# Fitting an antibody to a ferredoxin domain

This site asks an antibody to cover greasy side chains, satisfy exposed backbone polar groups and accommodate nearby charges, all at once. The target is a (2Fe-2S) ferredoxin domain-containing protein from Bacillota, possibly just one domain of it.

Target sequence: MTDLKICVGSACHLKGSYDVINIFKNCVQSRNAADEIEIKAAFCIGHCTEAVSVCFMDEIYSVNADTAENFFDDVVMSSLRS

Starting antibody Fv: VH: QVQLQESGPGLVAPSQSLSITCTVSGFSLTTYGVNWVRQPPGKGLEWLGMIWSDGSTTYNSALKSRLSISKDNSKSQVFLKMNSLHTDDTARYYCARIDQEGFSYWGQGTTVTVSS VL: DIVLTQSPASLSASVGETVTITCRASGNILNLLAWYQQKQGKSPQLLVYYGSDLADGVPSRFSGSGSGTQYSLKINSLQPDDFGSYYCQHGFGGPETFGGGTKLEIK

Computed backbone of the complex, before any changes:
């Protein structure tokens, strides 16, 4: 079980963090990854990225709603199932 | 090792301004923000505000008109200024760094007493 | 803004008892809730994060539970070193917010 953390602090919520969380939840369900991925909200550490800050395997990424599904497939699923 | 330490005036008269310095080590202010939290004697914790790595700030809405947070990245220092002090502003003032899990690192706090 | 209502405000218990402190949020915070212990004269220390995960070095007699809007901190087999104040906290969608605190005193 690997954590997928999405920052939901005050600055990051304006960048669509709730939309990113919902897209990731849909991706977990549609890829049958519920046994592999746990989606978690995270406090914002005060390091702003251009979009929503997402932490996966100790790396921080900038993700928005338009890129969230591709990020999930290309980074998260690729890392877990390669 | 991550450390934060507050330095403040101790005693301040009402209607004057409060200035507190938070000196940090073990991390960069260009990577992490710093938060301010206060605690009146015998009472709970109250978040005051935060300065982000890029210098932007957010404040507790109830106190926003009296607060200013700034920093000097090269000196590893964060500054809290609060204007128009009341006796109700008597408290222990902390700076803290929030991680993704929560406030993992706190300074020891500095007590400020607002009294004539 | 999502506010936290913590109860009880104070609690007296004997060593060896089990106590439970509750924290209720005015909206769903998706388990982004932390618990802190503050001993007299000291800075707060993180106990529990994500509603149920123990911070490093925290004894297993502490446990967090809950989801959505209702969360609890349970202390089994209360020890003398456990008395002090306890706070819940979230930062979901707005400013960082603490509960009102619970003062735990030994009978």
């Amino acid at each position: 079980m690997t954590d997928l953390k999405i920052c939901v602090g005050s600055a990051c919520h304006l960048k669509g963090s709730y939309d990113v969380i919902n897209i990731f939840k849909n991706c977990v369900q549609s890829r049958n990854a519920a046994d592999e991925i746990e989606i978690k909200a995270a406090f914002c550490i005060g390091h702003c990225t251009e979009a929503v800050s997402v932490c996966f395997m100790d790396e921080i990424y900038s993700v928005n709603a338009d890129t969230a599904e591709n990020f999930f497939d290309d980074v998260v699923m690729s890392s877990l199932r390669s | 090792q991550v450390q934060l330490q507050e330095s403040g005036p101790g005693l301040v008269a009402p209607s004057q301004s409060l200035s507190i310095t938070c000196t940090v080590s073990g991390f960069s202010l260009t990577t992490y923000g710093v938060n301010w939290v206060r605690q009146p004697p015998g009472k709970g914790l109250e978040w005051l505000g935060m300065i982000w790595s890029d210098g932007s700030t957010t404040y507790n809405s109830a106190l926003k008109s009296r607060l200013s947070i700034s920093k000097d990245n090269s000196k590893s220092q964060v500054f809290l200024k609060m204007n128009s002090l009341h006796t109700d502003d008597t408290a222990r003032y902390y700076c803290a760094r929030i991680d993704q899990e929560g406030f993992s690192y706190w300074g020891q706090g500095t007590t400020v007493t607002v009294s004539s | 803004d999502i506010v936290l209502t913590q109860s009880p405000a104070s609690l007296s218990a004997s060593v060896g008892e089990t106590v439970t402190i509750t924290c209720r949020a005015s909206g769903n915070i998706l388990n982004l809730l932390a618990w802190y212990q503050q001993k007299q004269g000291k800075s707060p220390q993180l106990l529990v994060y994500y509603g149920s995960d123990l911070a490093d070095g925290v004894p297993s007699r502490f446990s967090g539970s809950g989801s959505g809007t209702q969360y609890s901190l349970k202390i089994n087999s209360l020890q003398p070193d456990d008395f002090g104040s306890y706070y819940c906290q979230h930062g979901f969608g707005g400013p960082e917010t603490f509960g009102g605190g619970t003062k735990l005193e030994i009978k």

H: and L: mark heavy- and light-chain residues, numbered sequentially along each chain, and unprefixed residues belong to the target. All structures and binding effects are computed estimates that experiments would have to confirm. Each mutant is built on and compared with the incumbent, the best design so far.

## G to A at position H:33, G to V at position L:93

Q: H:G33 forms a backbone hydrogen bond with I45, and L:G93 grazes Y18. Is the predicted effect of these mutations on affinity positive, negative, or null?

A: Negative. The model cannot place the mutant reliably. Either added side chain may crowd a close approach.

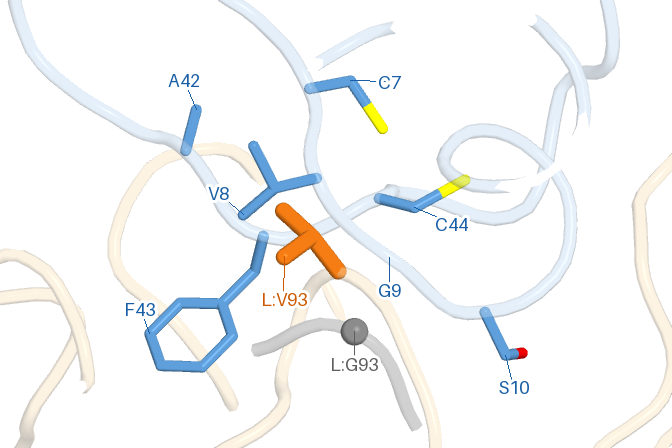
G to V at L:93, overlaid on the earlier pose near V8 and G9, with the old side chain gray, the new one orange and target residues blue. These views use one predicted model apiece and draw its polar contacts as dashes; the text counts only contacts that most of the models share.

## Q to L at position H:100

Q: In CDR-H3, H:Q100 rests against A42 and C55 and bonds to F43 backbone to backbone. How does leucine change predicted affinity?

A: Probably raises it, and this mutant becomes the incumbent. H:L100 keeps those contacts and adds I45. The pose shifts, bringing H:W52 and H:S56 to H47. A hydrocarbon side chain likely suits this nonpolar patch better than an amide.

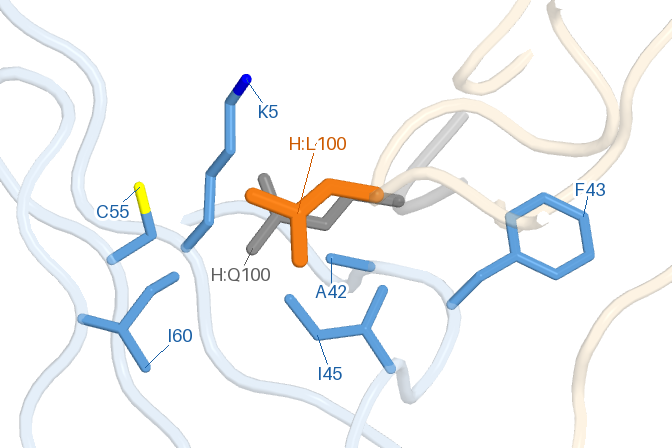
Q to L at H:100, with A42, F43, I45 and C55.

## D to S at position H:54, G to Y at position H:102, L to T at position L:32, Y to F at position L:50

Q: H:D54 touches H47, H:G102 skims F43, L:L32 covers A41 to F43, and L:Y50 meets K40 and A41. What is your verdict for predicted binding: a help, a hindrance, or neither?

A: A major hindrance. No dependable complex emerges. Tyrosine may not fit where glycine sat, but no mutation is isolated.

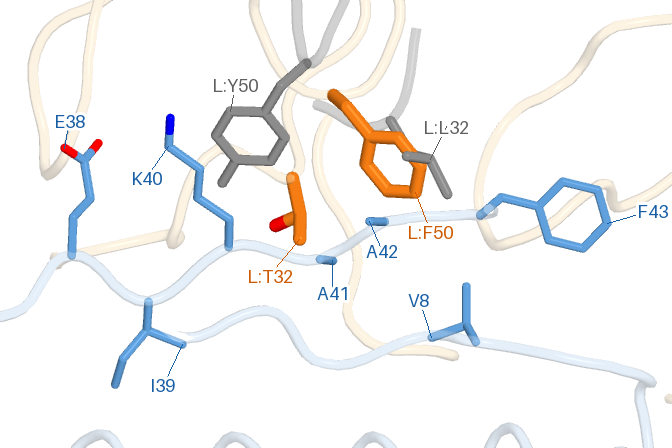
Y to F at L:50 and L to T at L:32, along K40 to F43.

## L to Q at position H:100, F to M at position H:103

Q: H:L100 lies against A42, I45 and C55, while H:F103 has no lasting target contact. Is the pair's predicted effect positive, negative, or null?

A: Strongly negative, with the binding geometry unresolved. Glutamine undoes the earlier gain, and methionine may also weaken support for CDR-H3.

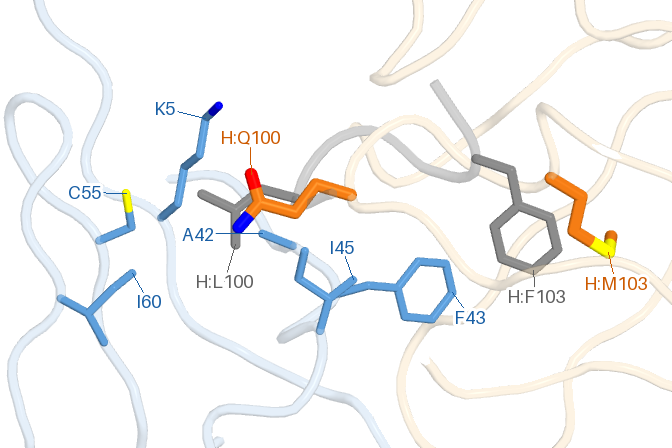
L to Q at H:100 and F to M at H:103, with A42, I45 and C55.

## I to L at position H:98, G to A at position H:102, L to F at position L:30, F to L at position L:92

Q: H:I98 presses on F43, which H:G102 only brushes. L:L30 touches Y18, and L:F92 spans V8, L14 and Y18. How do these swaps change predicted affinity?

A: They probably lower it sharply, and no trustworthy pose results. All the new residues are nonpolar, so shape is a likelier problem than polarity.

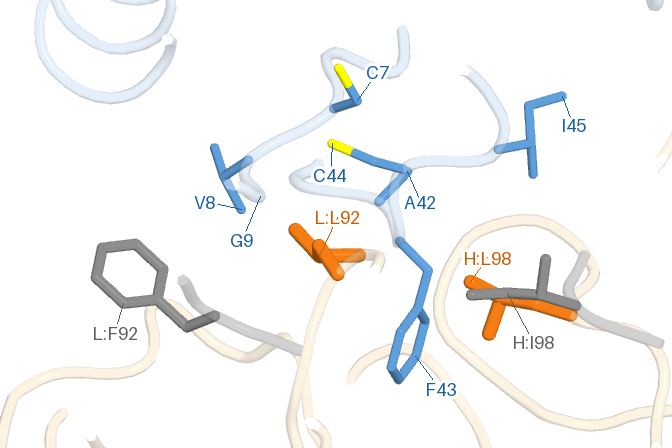
F to L at L:92 and I to L at H:98, overlaid on the earlier pose near V8 and F43.

## G to F at position L:93

Q: This CDR-L3 glycine lightly touches V8, G9 and A11. Is phenylalanine predicted to help binding, hinder it, or neither?

A: It hinders greatly, and the model finds no convincing placement. The loop probably lacks room for a ring or needs glycine's backbone flexibility.

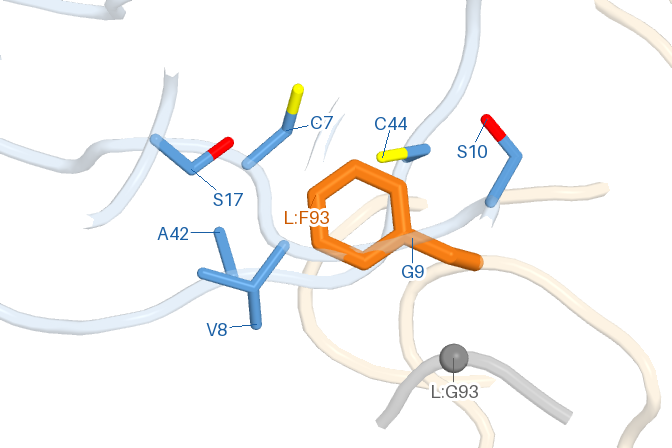
G to F at L:93, overlaid on the earlier pose near V8, G9 and S10.

## L to I at position H:100, L to V at position L:32, Y to I at position L:50, D to Q at position L:53

Q: H:L100 covers A42, I45 and C55, and L:L32 covers A41 to F43. L:Y50 meets K40 and A41, and L:D53 forms a salt bridge with K40. Is the predicted effect positive, negative, or null?

A: Negative. H:I100 loses A42 and I45, L:V32 adds V8, and L:I50 trades A41 for K5. L:Q53 replaces the salt bridge with a hydrogen bond to D3. Poorer coverage and the lost charge pair may both contribute.

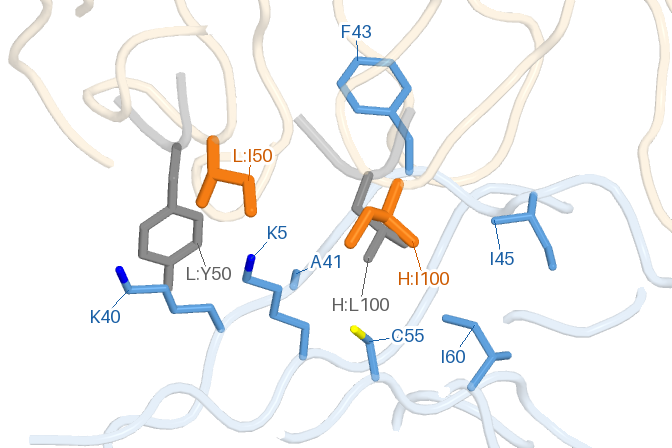
L to I at H:100 and Y to I at L:50, with K5, K40, I45 and C55.

## S to R at position H:56

Q: H:S56, in CDR-H2, hydrogen-bonds to H47. How does arginine change predicted affinity?

A: Probably leaves it unchanged, so the incumbent stays. H:R56 merely grazes C12 and C48, while H:S53 gains hydrogen bonds to G46. The loop seems able to exchange one polar contact for another.

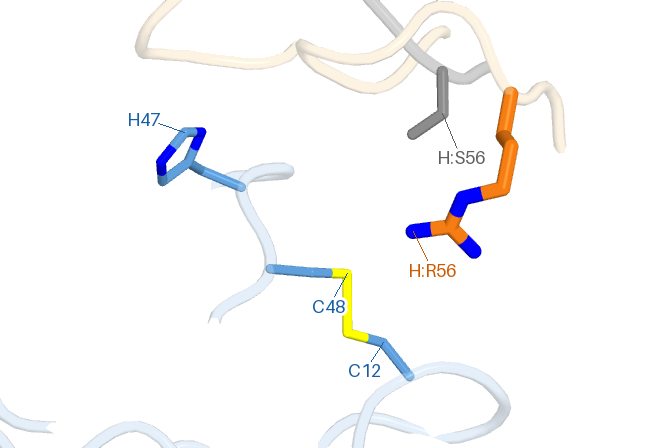
S to R at H:56, with C12, H47 and C48.

## I to A at position H:98, Y to F at position L:50

Q: H:I98 sits against F43, and L:Y50 against K40 and A41. For predicted binding, is trimming both a help, a hindrance, or neither?

A: A help, and both mutations carry forward. H:A98 just reaches C44 and I45, and L:F50 lies along K5 and K40. H:T31 and H:S53 regain backbone bonds to H47 and G46. Less bulk may let the loops settle, though neither mutation can take sole credit.

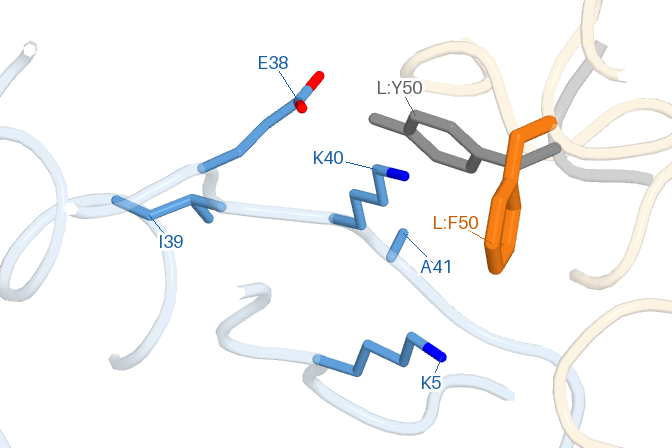
Y to F at L:50, with K5, K40 and A41.

## L to M at position L:30, L to A at position L:32

Q: In CDR-L1, L:L30 touches A41, and L:L32 touches A41, A42 and F43. Is the predicted effect positive, negative, or null?

A: Essentially null, and the pair is not adopted. L:M30 reaches the helix residues Y18 and I21, while L:A32 keeps only A41. Gain and loss plausibly cancel.

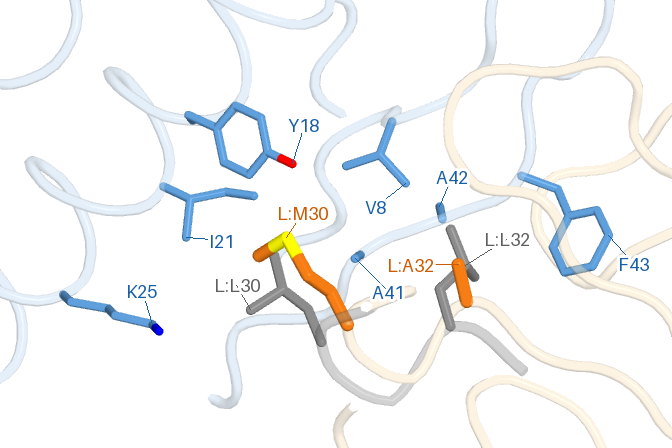
L to M at L:30 and L to A at L:32, with Y18, I21 and A41.

## G to N at position H:33

Q: H:G33, in CDR-H1, pairs its backbone with that of I45. How does asparagine change predicted affinity?

A: Probably lowers it steeply. H:N33 bonds to the C44 backbone instead, and H:T31 and H:S53 lose their backbone bonds to H47 and G46. A side chain here seems to pry the heavy chain out of register.

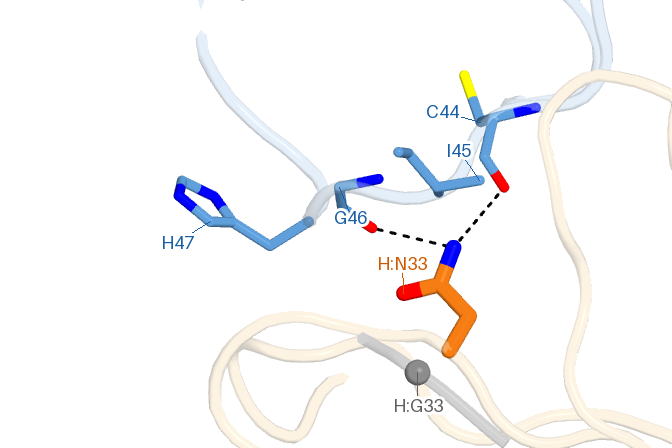
G to N at H:33, beside C44 to H47.

## A to V at position L:34

Q: L:A34 touches the F43 ring. Would you predict valine to be a help, a hindrance, or neither for binding?

A: A large hindrance. L:V34 still touches F43, and H:F103 and L:E96 join it, while H:S53 loses its bond to C48. The contacts hardly explain the drop, though the pocket may be overfilled.

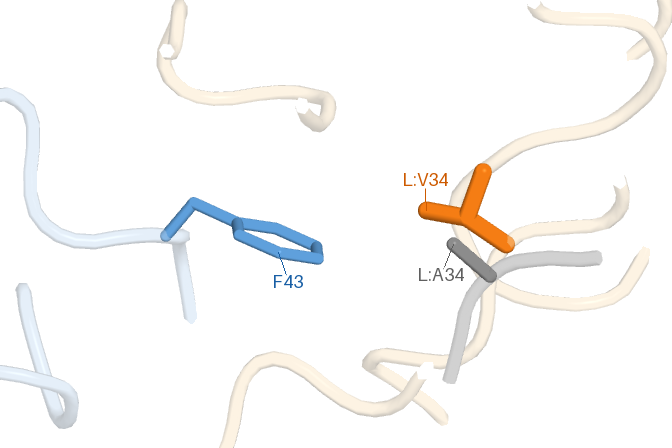
A to V at L:34, beside F43.

## W to E at position H:52, G to F at position L:91

Q: H:W52 covers A11, C44, G46 and C48, and L:G91 skims V8, G9 and F43. Is the predicted effect positive, negative, or null?

A: Strongly negative, with no credible pose. Replacing a broad ring with a charge could be responsible, as could crowding at L:91.

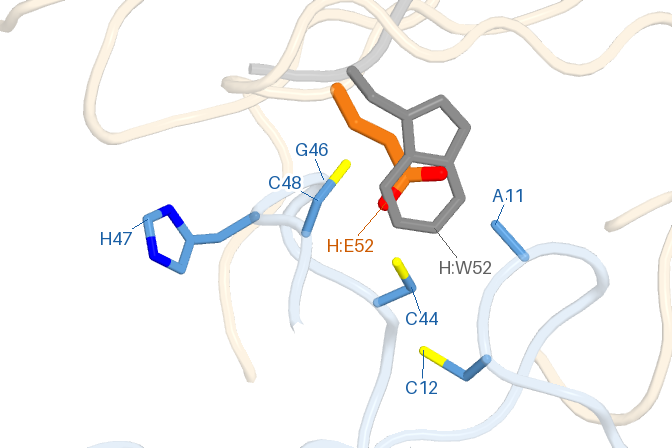
W to E at H:52, overlaid on the earlier pose near C44, G46 and C48.

## L to I at position L:32

Q: L:L32 lies across A41, A42 and F43. How does its isomer change predicted affinity?

A: Probably lowers it a great deal. L:I32 keeps those contacts and adds V8, while H:S53 and H:D54 let go of C48. The cause is unclear, but branching next to the backbone may fit badly, since threonine and valine here also appear in losing mutants.

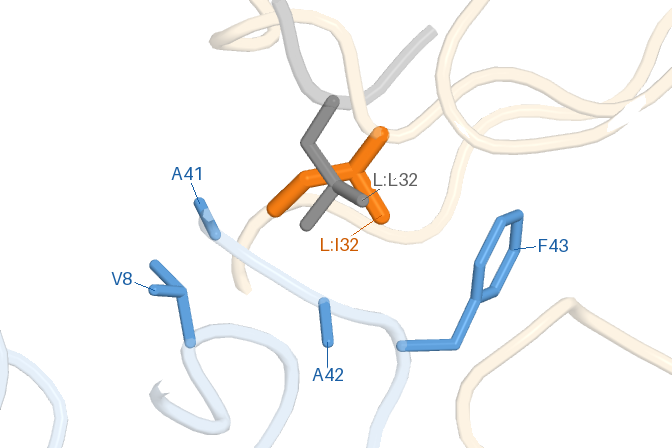
L to I at L:32, with V8 and A41 to F43.

## W to D at position H:52, L to D at position H:100, L to H at position L:30, E to Y at position L:96

Q: H:W52 covers A11, C44, G46 and C48, and H:L100 covers A42, I45 and C55. L:L30 touches A41, and L:E96 has no stable contact. Your verdict for predicted binding: help, hindrance, or neither?

A: A severe hindrance. H:D100 forms a salt bridge with K5, and L:H30 and L:Y96 hydrogen-bond to K25 and F43. However, H:D52 retains only A11, the pose shifts, and H:G33 releases I45. The polar gains apparently cannot repay the lost nonpolar coverage.

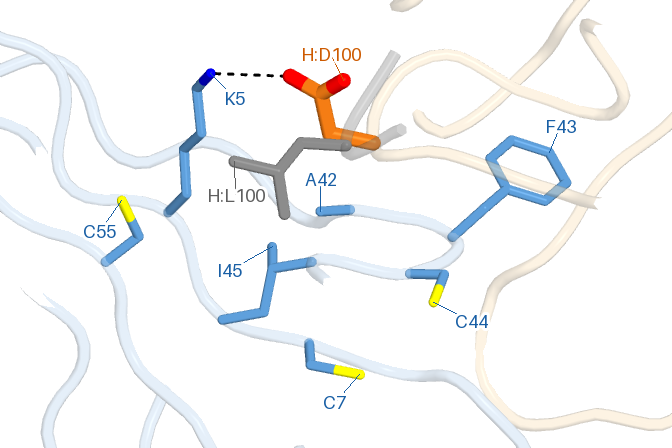
L to D at H:100, with K5, F43, C44 and I45.

## G to Y at position H:33, S to L at position H:53, L to F at position H:100, G to V at position L:91

Q: H:G33 bonds to I45, and H:S53 to G46 and C48. H:L100 covers A42, I45 and C55, and L:G91 brushes V8, G9 and F43. Is the predicted effect positive, negative, or null?

A: Strongly negative, and the complex cannot be modelled reliably. Tyrosine at H:33 is a suspect, given the asparagine result, but any of these enlargements could contribute.

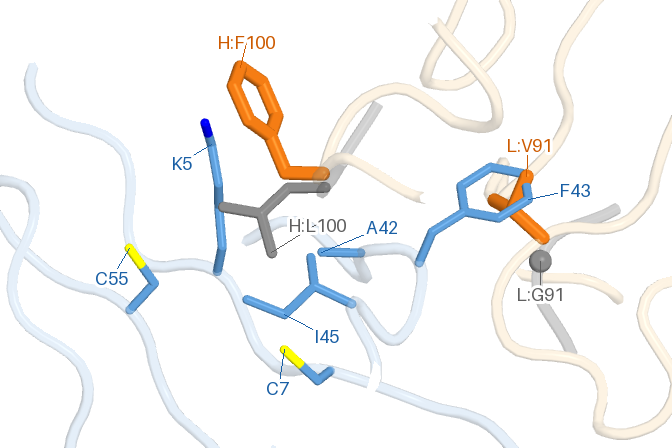
L to F at H:100 and G to V at L:91, overlaid on the earlier pose near A42, F43 and I45.

## L to F at position H:100, L to M at position L:30, L to A at position L:32, L to I at position L:33

Q: H:L100 covers A42, I45 and C55, L:L30 touches A41, and L:L32 spans A41 to F43. L:L33 makes no persistent contact. How does this set change predicted affinity?

A: Probably raises it, making this the incumbent. H:F100 keeps leucine's contacts and adds K5 and I60, and H:E101 gains a salt bridge with K5. L:M30 reaches Y18 and I21, L:A32 keeps A41, and L:I33 grazes F43. The mutations at L:30 and L:32 were neutral as a pair, so the ring's wider reach is a plausible cause, though it is not isolated.

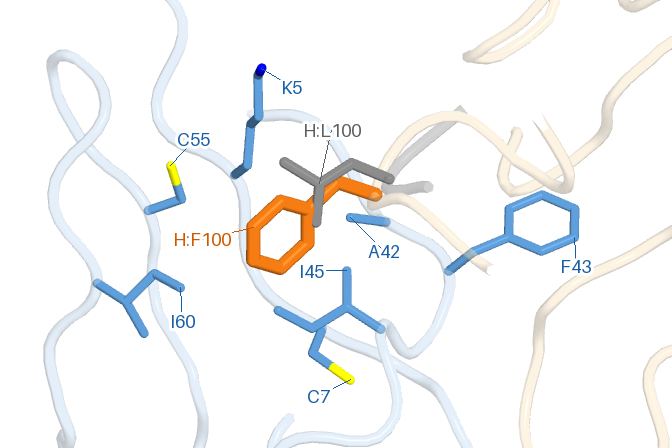
L to F at H:100, with K5, A42, I45, C55 and I60.

## W to H at position H:52, F to L at position L:50, G to D at position L:93, G to R at position L:94

Q: H:W52 covers C44, G46 and C48, and L:F50 covers K5 and K40 to A42. L:G93 shares a backbone bond with V8, and L:G94 skims G9 and S10. Are these mutations a predicted help, a hindrance, or neither?

A: A large hindrance. L:R94 bonds to G9 and touches C44, but H:H52 loses C44, L:L50 loses A41, and L:D93 loses the V8 bond. The H:E101 salt bridge also goes. Reduced coverage and a disturbed CDR-L3 may share the blame.

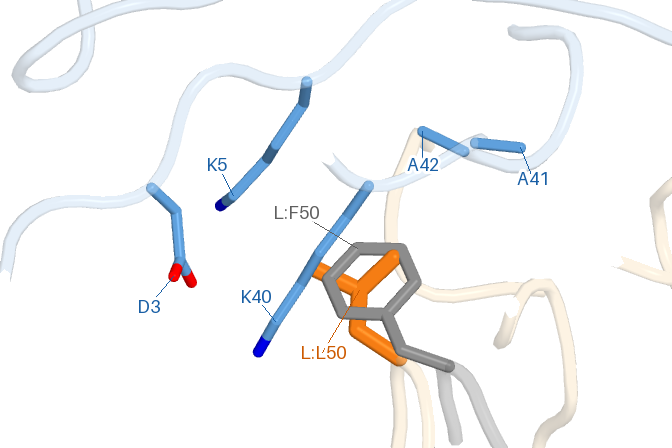
F to L at L:50, with K5, K40, A41 and A42.

## What this target wants

The best design carries H:A98, H:F100, L:M30, L:A32, L:I33 and L:F50. It is predicted to bind far better than the start, with a confidently modelled interface.

Final sequences: VH: QVQLQESGPGLVAPSQSLSITCTVSGFSLTTYGVNWVRQPPGKGLEWLGMIWSDGSTTYNSALKSRLSISKDNSKSQVFLKMNSLHTDDTARYYCARADFEGFSYWGQGTTVTVSS VL: DIVLTQSPASLSASVGETVTITCRASGNIMNAIAWYQQKQGKSPQLLVYFGSDLADGVPSRFSGSGSGTQYSLKINSLQPDDFGSYYCQHGFGGPETFGGGTKLEIK

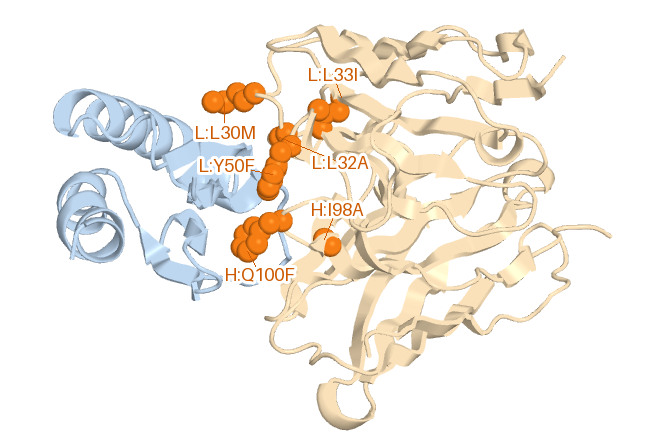
The whole final complex, with the target pale blue, the binder pale orange and side chains that differ from the start as orange spheres.

The predictions favor close backbone pairing along F43 to H47, supplied by H:T31, H:G33, H:S53 and H:100. They favor leucine or phenylalanine at H:100 over the patch around A42, I45 and C55. Aromatic rings appear to suit H:52 against C44, G46 and C48, L:50 against K5 and K40, and L:92 against V8, although these positions only change alongside others. H:E101 and L:D53 supply acidic partners for K5 and K40.

Elsewhere the predictions favor small residues: glycine at H:33 and L:93, and alanine at L:34 beside F43. They disfavor added bulk at those positions, branching next to the backbone at L:32, and trading nonpolar coverage at H:52 or H:100 for charge.